The surface covered by the binder lay mainly on two helices of the divalent-cation tolerance protein CutA from Actinomycetota. It consisted of a small hydrophobic patch bordered by largely acidic side chains, and it extended onto neighbouring loops and a strand. The binder was a nanobody that met this surface with all three complementarity-determining regions (CDRs) and part of its framework.

Target sequence: MTDACVVLTTFENRDQARPVIDALISERLVACVQMMDIESSYTWQGVVEHEPEVLVLIKTTTVVYPMLEKRLAELHPYDVPEILQIPVASGSRAYLAWMAENTR

Starting nanobody: QVQLVESGGGSVQAGGSLRLSCAASGVTFSIFYMGWFRQAPGKQREFVAAINWNDGATYYADSVKGRFTITRDNAKNTMYLQMDSLKPEDTAVYYCNAIVLDEDGTFHAYWGQGTQVTVSS

The predicted pose of the binder on its target:
């Protein structure tokens, strides 16, 4: 098990995400952020909805994750945002070193 | 303590205009972004517009592009939303949002209490 993790969150669109992502990068809580357009399906007020969203993949370290979770929950415009940590079992040495250098 | 106070809400007929203001007080270091969100009854809060406080770059939801204009007055720590060509679907409570950097290098989000905008047919 490495010291790295990927954190999943979602936003309505890239423009909604931008202020939050910029803040997290500025605090050095993330090494990089990748975004992709998705369709989310979920139940809202008893109705199944299908809505476009942006999935955000945050590359960071397990040491930083507790602070990242707190900051992300605080900054995120959703009432109950998706915040899920996926530990990285293994990765290339150079990339893992780069992630550590670019977080706290 | 940072506080955000919205003003300028009200009722107008479709096609009309309103200008919202949001004044930030109690900022001890710097504002990073300010923005507007809105929530119609029975719906989730949605993004409307944002402005980067440093360089003035602006961002808009597709539903308001070309009709709404966000601006800032750095000297007054105040953001504005000019809303033109208003439609009934713009009816909502409009919330001011700010992401503020405090002096220890951490960011915090603040929200106003909201101002009602009602657009009648």
């Amino acid at each position: 098990m490495t010291d790295a993790c990927v954190v999943l969150t979602t936003f309505e669109n890239r423009d909604q995400a931008r202020p939050v992502i910029d803040a997290l990068i500025s605090e050095r809580l993330v090494a990089c952020v990748q975004m992709m357009d998705i369709e989310s399906s979920y139940t809202w007020q008893g109705v199944v909805e299908h809505e476009p969203e942006v999935l955000v993949l945050i590359k960071t370290t397990t040491v930083v994750y507790p602070m990242l979770e707190k900051r992300l929950a605080e900054l995120h415009p959703y009432d109950v945002p998706e915040i899920l940590q996926i530990p990285v079992a293994s990765g290339s040495r150079a990339y893992l070193a780069w992630m550590a250098e670019n977080t706290r | 303590q940072v506080q955000l106070v919205e003003s300028g809400g009200g009722s107008v007929q479709a096609g009309g205009s309103l200008r919202l203001s949001c004044a930030a007080s109690g900022v001890t270091f710097s504002i990073f972004y300010m923005g507007w969100f809105r929530q119609a009854p029975g719906k989730q809060r949605e993004f409307v517009a944002a402005i980067n406080w440093n360089d003035g770059a602006t961002y808009y939801a597709d539903s308001v592009k070309g009709r709404f204009t966000i601006t800032r007055d750095n000297a007054k720590n105040t953001m504005y939303l000019q809303m033109d060509s208003l439609k009934p679907e713009d009816t909502a409570v409009y919330y001011c949002n700010a992401i503020v950097l405090d002096e220890d290098g951490t960011f915090h989000a603040y929200w106003g209490q909201g101002t009602q905008v009602t657009v009648s047919s």

Residues were numbered sequentially along each chain, without an antibody numbering scheme. Each candidate carried mutations in the nanobody and was compared with the parent sequence, the best design at that point. All structures and outcomes came from computation, and none was measured experimentally.

## Candidate 1: Phe32Met

Phe32 of CDR1, which rested against target Asp22 and Ala23, was replaced by methionine. Predicted affinity was lower. Met32 reached the same residues, but binder Ile99 lost contact with target Pro19 and Val20, as did binder Phe107 with target Leu75. The ring may therefore have helped to position CDR3.

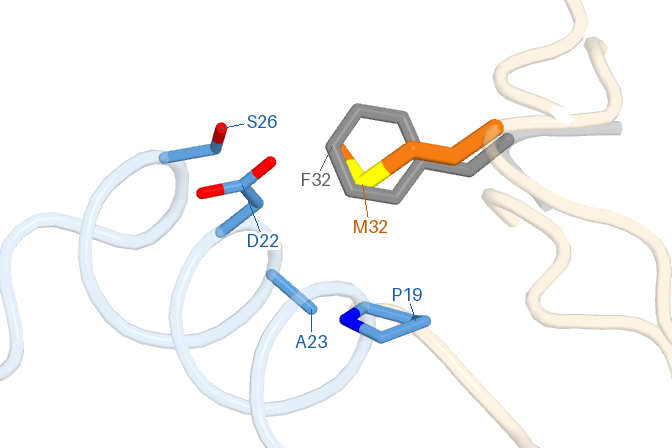
Phe32Met beside target Asp22 and Ala23, with the old side chain in gray, the new one in orange and target residues in blue. Dashes in these pictures mark polar contacts in a single prediction; the text follows the consensus of the predictions, so the two can differ.

## Candidate 2: Phe32Tyr/Ile99Val

This pair added a hydroxyl to the ring beside target Asp22 and Ala23 and shortened the CDR3 residue covering target Pro19 and Val20. The calculation strongly disfavored it. No reliable binding pose emerged, and the effects of the two mutations could not be separated here.

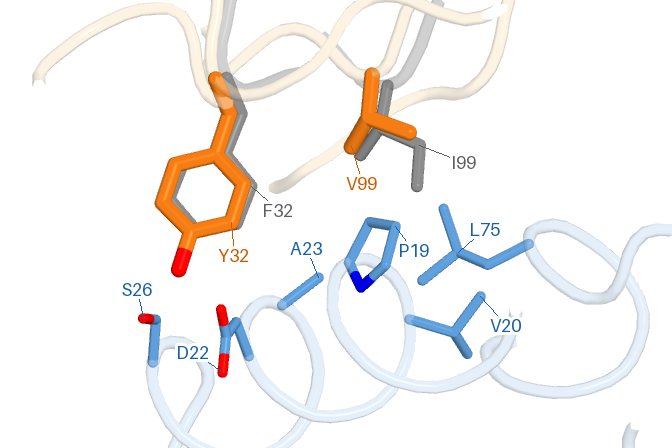
Phe32Tyr/Ile99Val with target Pro19, Val20, Asp22 and Ala23.

## Candidate 3: Ile99Leu/Phe107Gly

Ile99, over target Pro19 and Val20, became leucine, while Phe107, against target Ala23, Ser26, Glu27 and Leu75, became glycine. The modelled interaction weakened. The nanobody adopted a different pose, with Leu99 on target Ala23 and Glu27 and a hydrogen bond between the backbones of Gly107 and target Ser26. Leucine appeared to take over part of the site vacated by the ring.

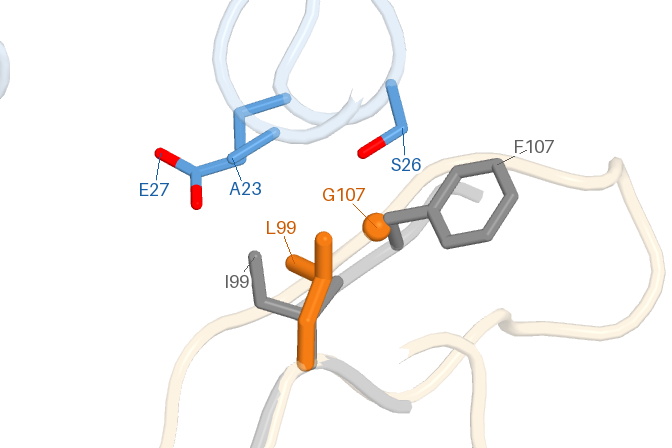
Ile99Leu/Phe107Gly near target Ala23, Ser26 and Glu27, with the old binder superimposed on the new pose.

## Candidate 4: Tyr33Arg

Arginine replaced Tyr33 of CDR1, which lay against target Pro19 and Asp22 and hydrogen-bonded to the latter. Predicted affinity was much lower, and the nanobody could not be placed with confidence. Although arginine can pair with aspartate, its flexible chain was probably a poor substitute for a flat ring against proline.

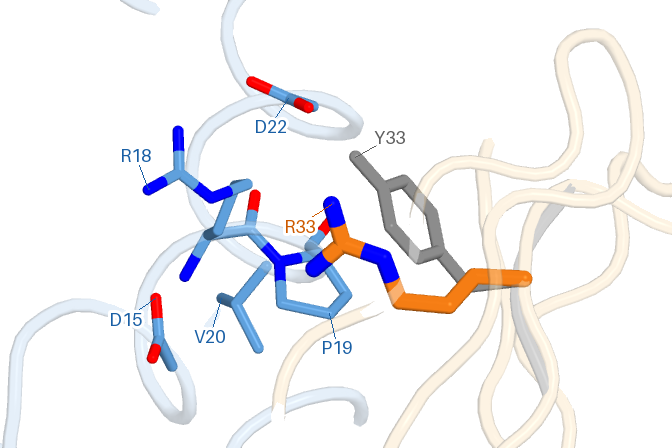
Tyr33Arg, superimposed on the earlier design's pose, near target Arg18, Pro19 and Asp22.

## Candidate 5: Phe32His

Histidine took the place of the phenylalanine touching target Asp22 and Ala23. This candidate was disfavored by the calculation. His32 only grazed target Pro19, Asp22 and Ala23, suggesting that the smaller, more polar ring filled the site less well.

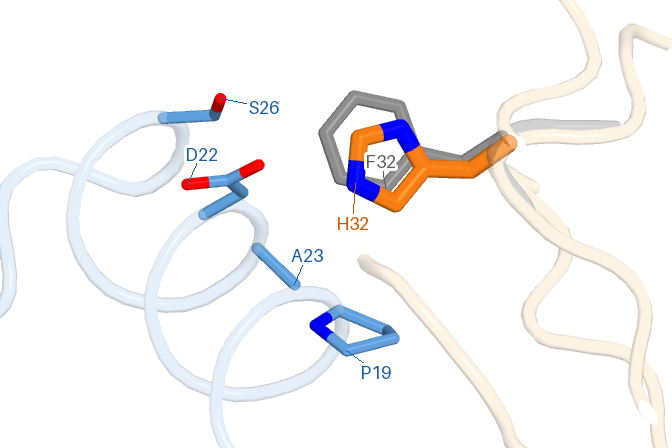
Phe32His with target Pro19, Asp22 and Ala23.

## Candidate 6: Ile99Leu

The isoleucine on target Pro19 and Val20 was changed to leucine, this time alone. The modelled interaction became far weaker, with no dependable pose. Since the two residues are isomers, the position of the branch probably mattered. The loss exceeded that of candidate 3, where removing Phe107 may have given leucine room for another arrangement.

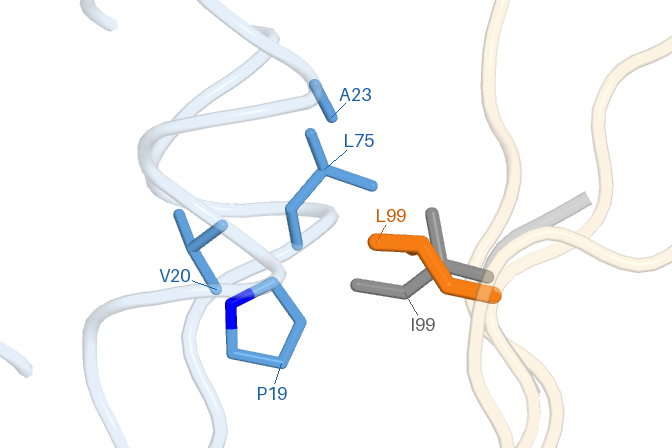
Ile99Leu with target Pro19, Val20, Ala23 and Leu75.

## Candidate 7: Phe107Gln

Glutamine was substituted for Phe107, which contacted target Ala23, Ser26, Glu27 and Leu75 and bonded to Glu27 through its backbone. Predicted affinity fell sharply. No convincing complex was obtained, plausibly because a polar amide could not cover the alanine and leucine as the ring had.

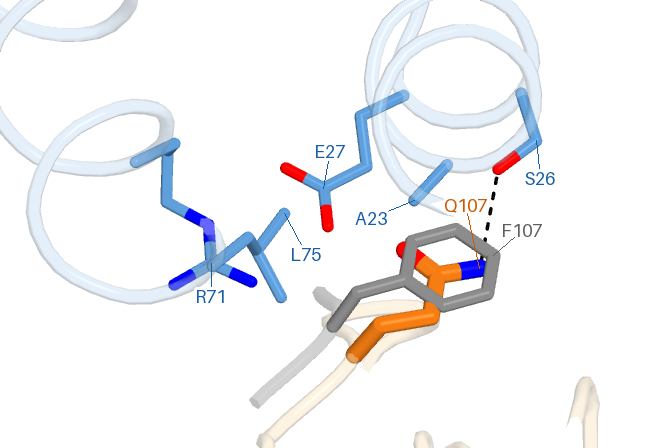
Phe107Gln with target Ala23, Ser26, Glu27 and Leu75.

## Candidate 8: Tyr59Trp/Phe107Trp

Tryptophan replaced both Tyr59 of CDR2, which lay along target Asp15 and Arg18, and Phe107, beside target Ala23 and Leu75. The pair was heavily disfavored by the calculation, and its pose was uncertain. The larger rings may have fitted poorly, although this candidate did not show which was responsible.

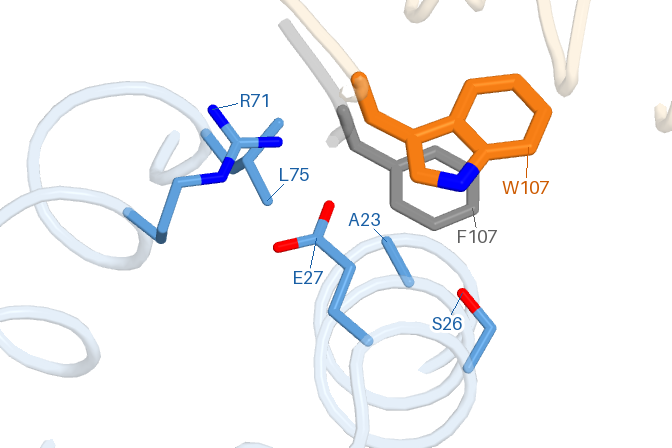
The Phe107Trp mutation of this pair, with target Ala23, Glu27 and Leu75.

## Candidate 9: Phe32Leu

The ring against target Asp22 and Ala23 was exchanged for leucine. A much weaker modelled interaction resulted. Leu32 kept both contacts, but binder Phe107 parted from target Leu75, as it had with methionine. This again suggested an indirect effect on CDR3, though the contacts did not explain why leucine cost more.

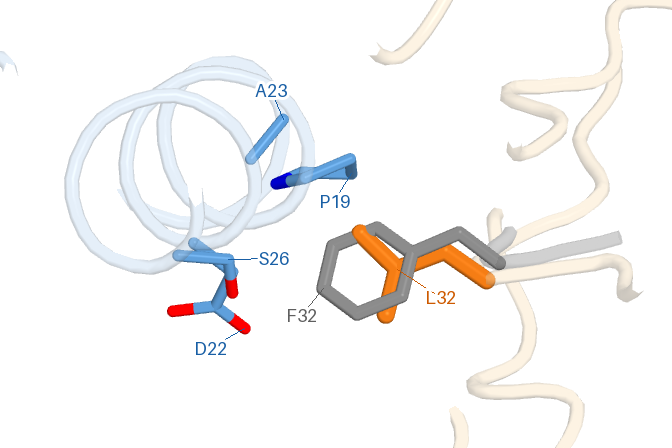
Phe32Leu with target Asp22, Ala23 and Ser26.

## Candidate 10: Gly105Arg/Thr106Asp

In CDR3, arginine replaced Gly105, which only brushed target Glu27, and aspartate replaced Thr106, which rested on target Glu27 and Arg71. Predicted affinity was higher, and this candidate became the parent sequence.

Asp106 stayed against target Arg71 and formed a salt bridge with it, whereas Arg105 made only marginal contact with target Glu27. The new charge pair may have outweighed two apparent costs: Asp106 lay near the similarly charged Glu27, and binder Phe107 lost its backbone hydrogen bond to that residue. Neither mutation was tested alone, so the gain belonged to the pair.

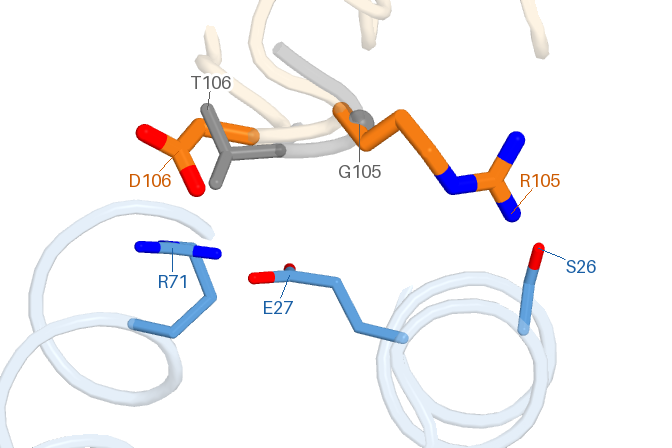
Gly105Arg/Thr106Asp with target Ser26, Glu27 and Arg71.

## Candidate 11: Tyr33His

Tyr33, which covered target Pro19 and hydrogen-bonded to target Asp22, was mutated to histidine. Relative to the new parent sequence, the modelled interaction weakened greatly. His33 retained only the proline contact, and binder Ile99 lost target Val20, although the Phe107 backbone regained its bond to target Glu27. Histidine was probably too short to stand in for the tyrosine hydroxyl.

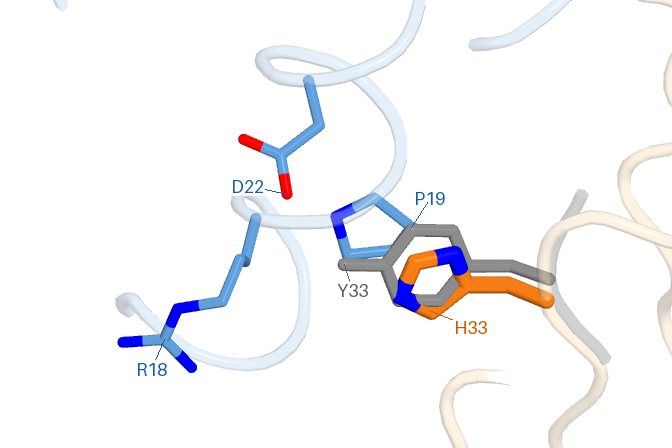
Tyr33His with target Arg18, Pro19 and Asp22.

## Candidate 12: Ile99Thr

Threonine was introduced in place of the isoleucine on target Pro19 and Val20. The calculation disfavored it by a wide margin and found no trustworthy pose. Threonine preserved the β-branch but was smaller and polar, which presumably suited this hydrophobic patch poorly.

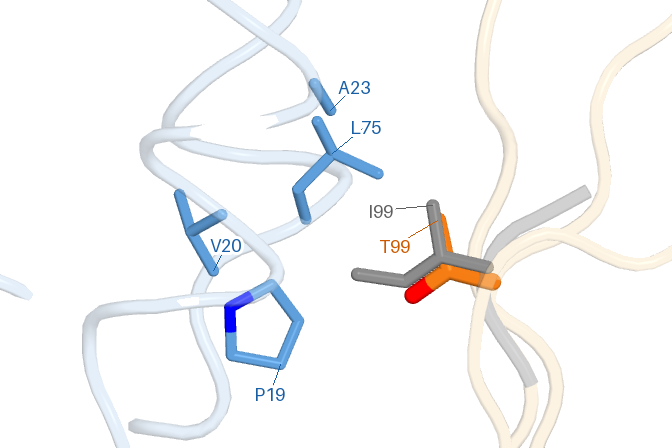
Ile99Thr with target Pro19, Val20, Ala23 and Leu75.

## Candidate 13: Ala50Thr

Ala50 of CDR2, which scarcely reached target Pro19, became threonine. The modelled interaction grew stronger, and the mutation joined Gly105Arg/Thr106Asp in the parent sequence. Thr50 sat against Pro19, and the backbone of binder Phe107 recovered its hydrogen bond to target Glu27. The larger side chain probably filled a gap beside the proline.

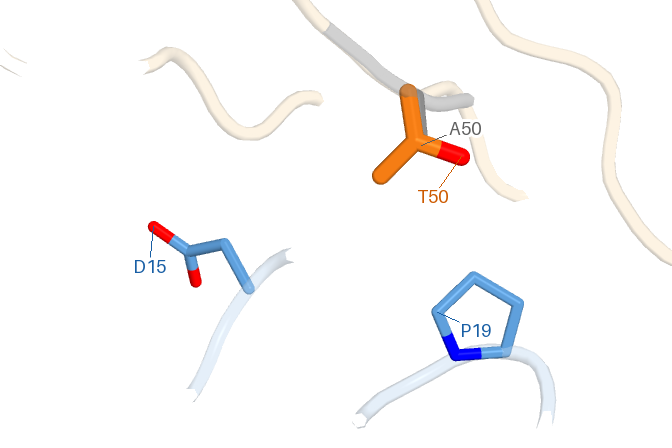
Ala50Thr with target Asp15 and Pro19.

## Candidate 14: Asp106Tyr

Tyrosine replaced the aspartate that paired with target Arg71 and lay near target Glu27. Predicted affinity dropped. Tyr106 still touched Arg71, but both the salt bridge and the like-charge approach to Glu27 were gone, suggesting that the attraction had been worth more than the repulsion cost.

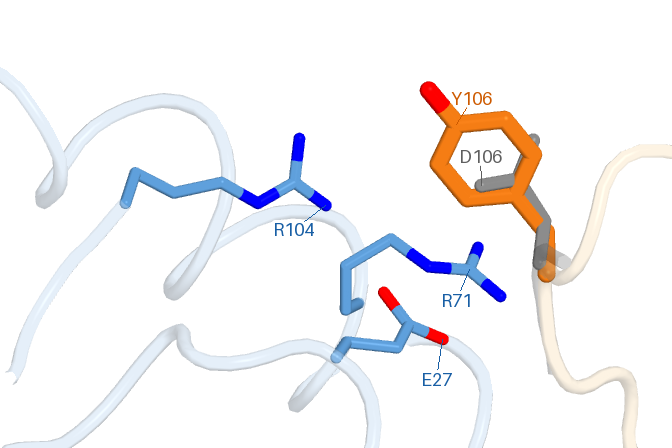
Asp106Tyr with target Glu27, Arg71 and Arg104.

## Candidate 15: Tyr59Leu/Ile99Leu

Leucine replaced both Tyr59, on target Asp15 and Arg18, and Ile99, on target Pro19 and Val20. This combination had far lower predicted affinity and no well-defined pose. Ile99Leu alone had behaved similarly in an earlier parent sequence, so little could be inferred about position 59.

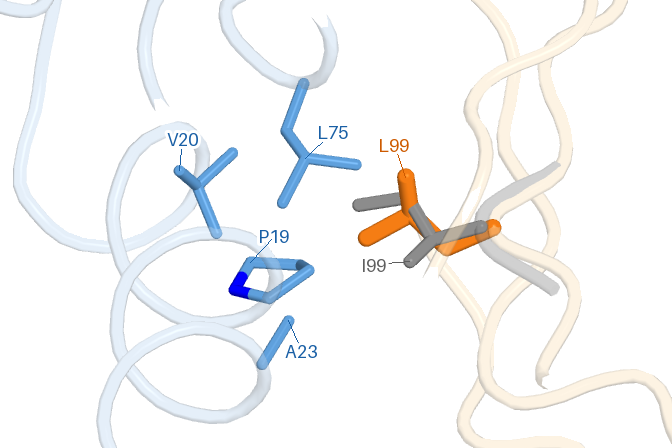
The Ile99Leu mutation of this pair, with target Pro19, Val20 and Leu75.

## Candidate 16: Phe107Trp

Phe107, set among target Ala23, Ser26, Glu27 and Leu75, was changed to tryptophan on its own. The calculation strongly disfavored the change. Trp107 kept the backbone hydrogen bonds to target Glu27 and Arg71 and gained a hydrogen bond to Ser26, while binder Asp106 came against Glu27. However, the ring no longer touched Leu75, and binder Ile99 lost target Val20. The added polar contact apparently could not compensate for poorer hydrophobic packing.

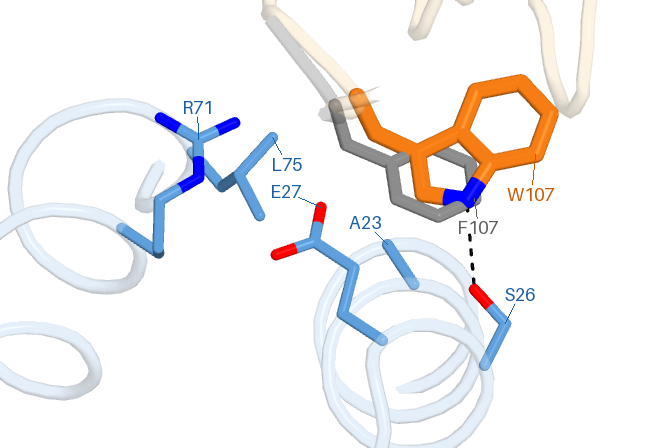
Phe107Trp with target Ala23, Ser26, Glu27, Arg71 and Leu75.

## Candidate 17: Phe32Tyr

The phenylalanine beside target Asp22 and Ala23 became tyrosine, now as a single mutation. The modelled interaction was weaker. Tyr32 touched the same residues, so the contacts offered no explanation, although accommodating the hydroxyl may have carried a cost.

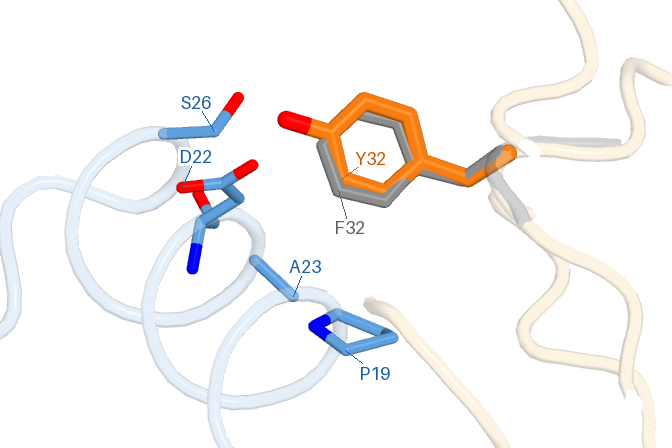
Phe32Tyr with target Pro19, Asp22, Ala23 and Ser26.

## The resulting design and the preferences of the target

Candidate 13, carrying Ala50Thr/Gly105Arg/Thr106Asp, was the best design overall. Its interface was confidently modelled, and its predicted affinity was higher than that of the starting nanobody.

Final sequence: QVQLVESGGGSVQAGGSLRLSCAASGVTFSIFYMGWFRQAPGKQREFVATINWNDGATYYADSVKGRFTITRDNAKNTMYLQMDSLKPEDTAVYYCNAIVLDEDRDFHAYWGQGTQVTVSS

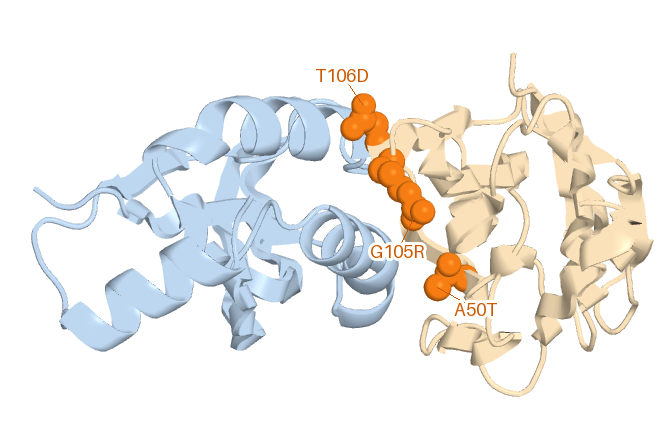
The final complex, with the target in pale blue, the binder in pale orange and the side chains that differ from the start as orange spheres.

The predictions favored a closely fitted cover for target Pro19, Val20, Ala23 and Leu75. On the binder, this meant the β-branched, hydrophobic isoleucine at 99, phenyl rings at 32 and 107, and a tyrosine at 33 that could both lie on the proline and hydrogen-bond to target Asp22. Every candidate that altered these positions was disfavored, even with exchanges as conservative as Ile99Leu, Phe32Tyr and Phe107Trp.

Predicted gains came from around this core: threonine at binder position 50 against target Pro19, and aspartate at 106 facing target Arg71, introduced together with Arg105. Binder Tyr59 was never changed alone, and the contacts made by His108, Ala109 and the framework were untested. Overall, the calculations favored filling a small gap and pairing a peripheral charge, while avoiding changes to the size, branching or polarity of the central side chains.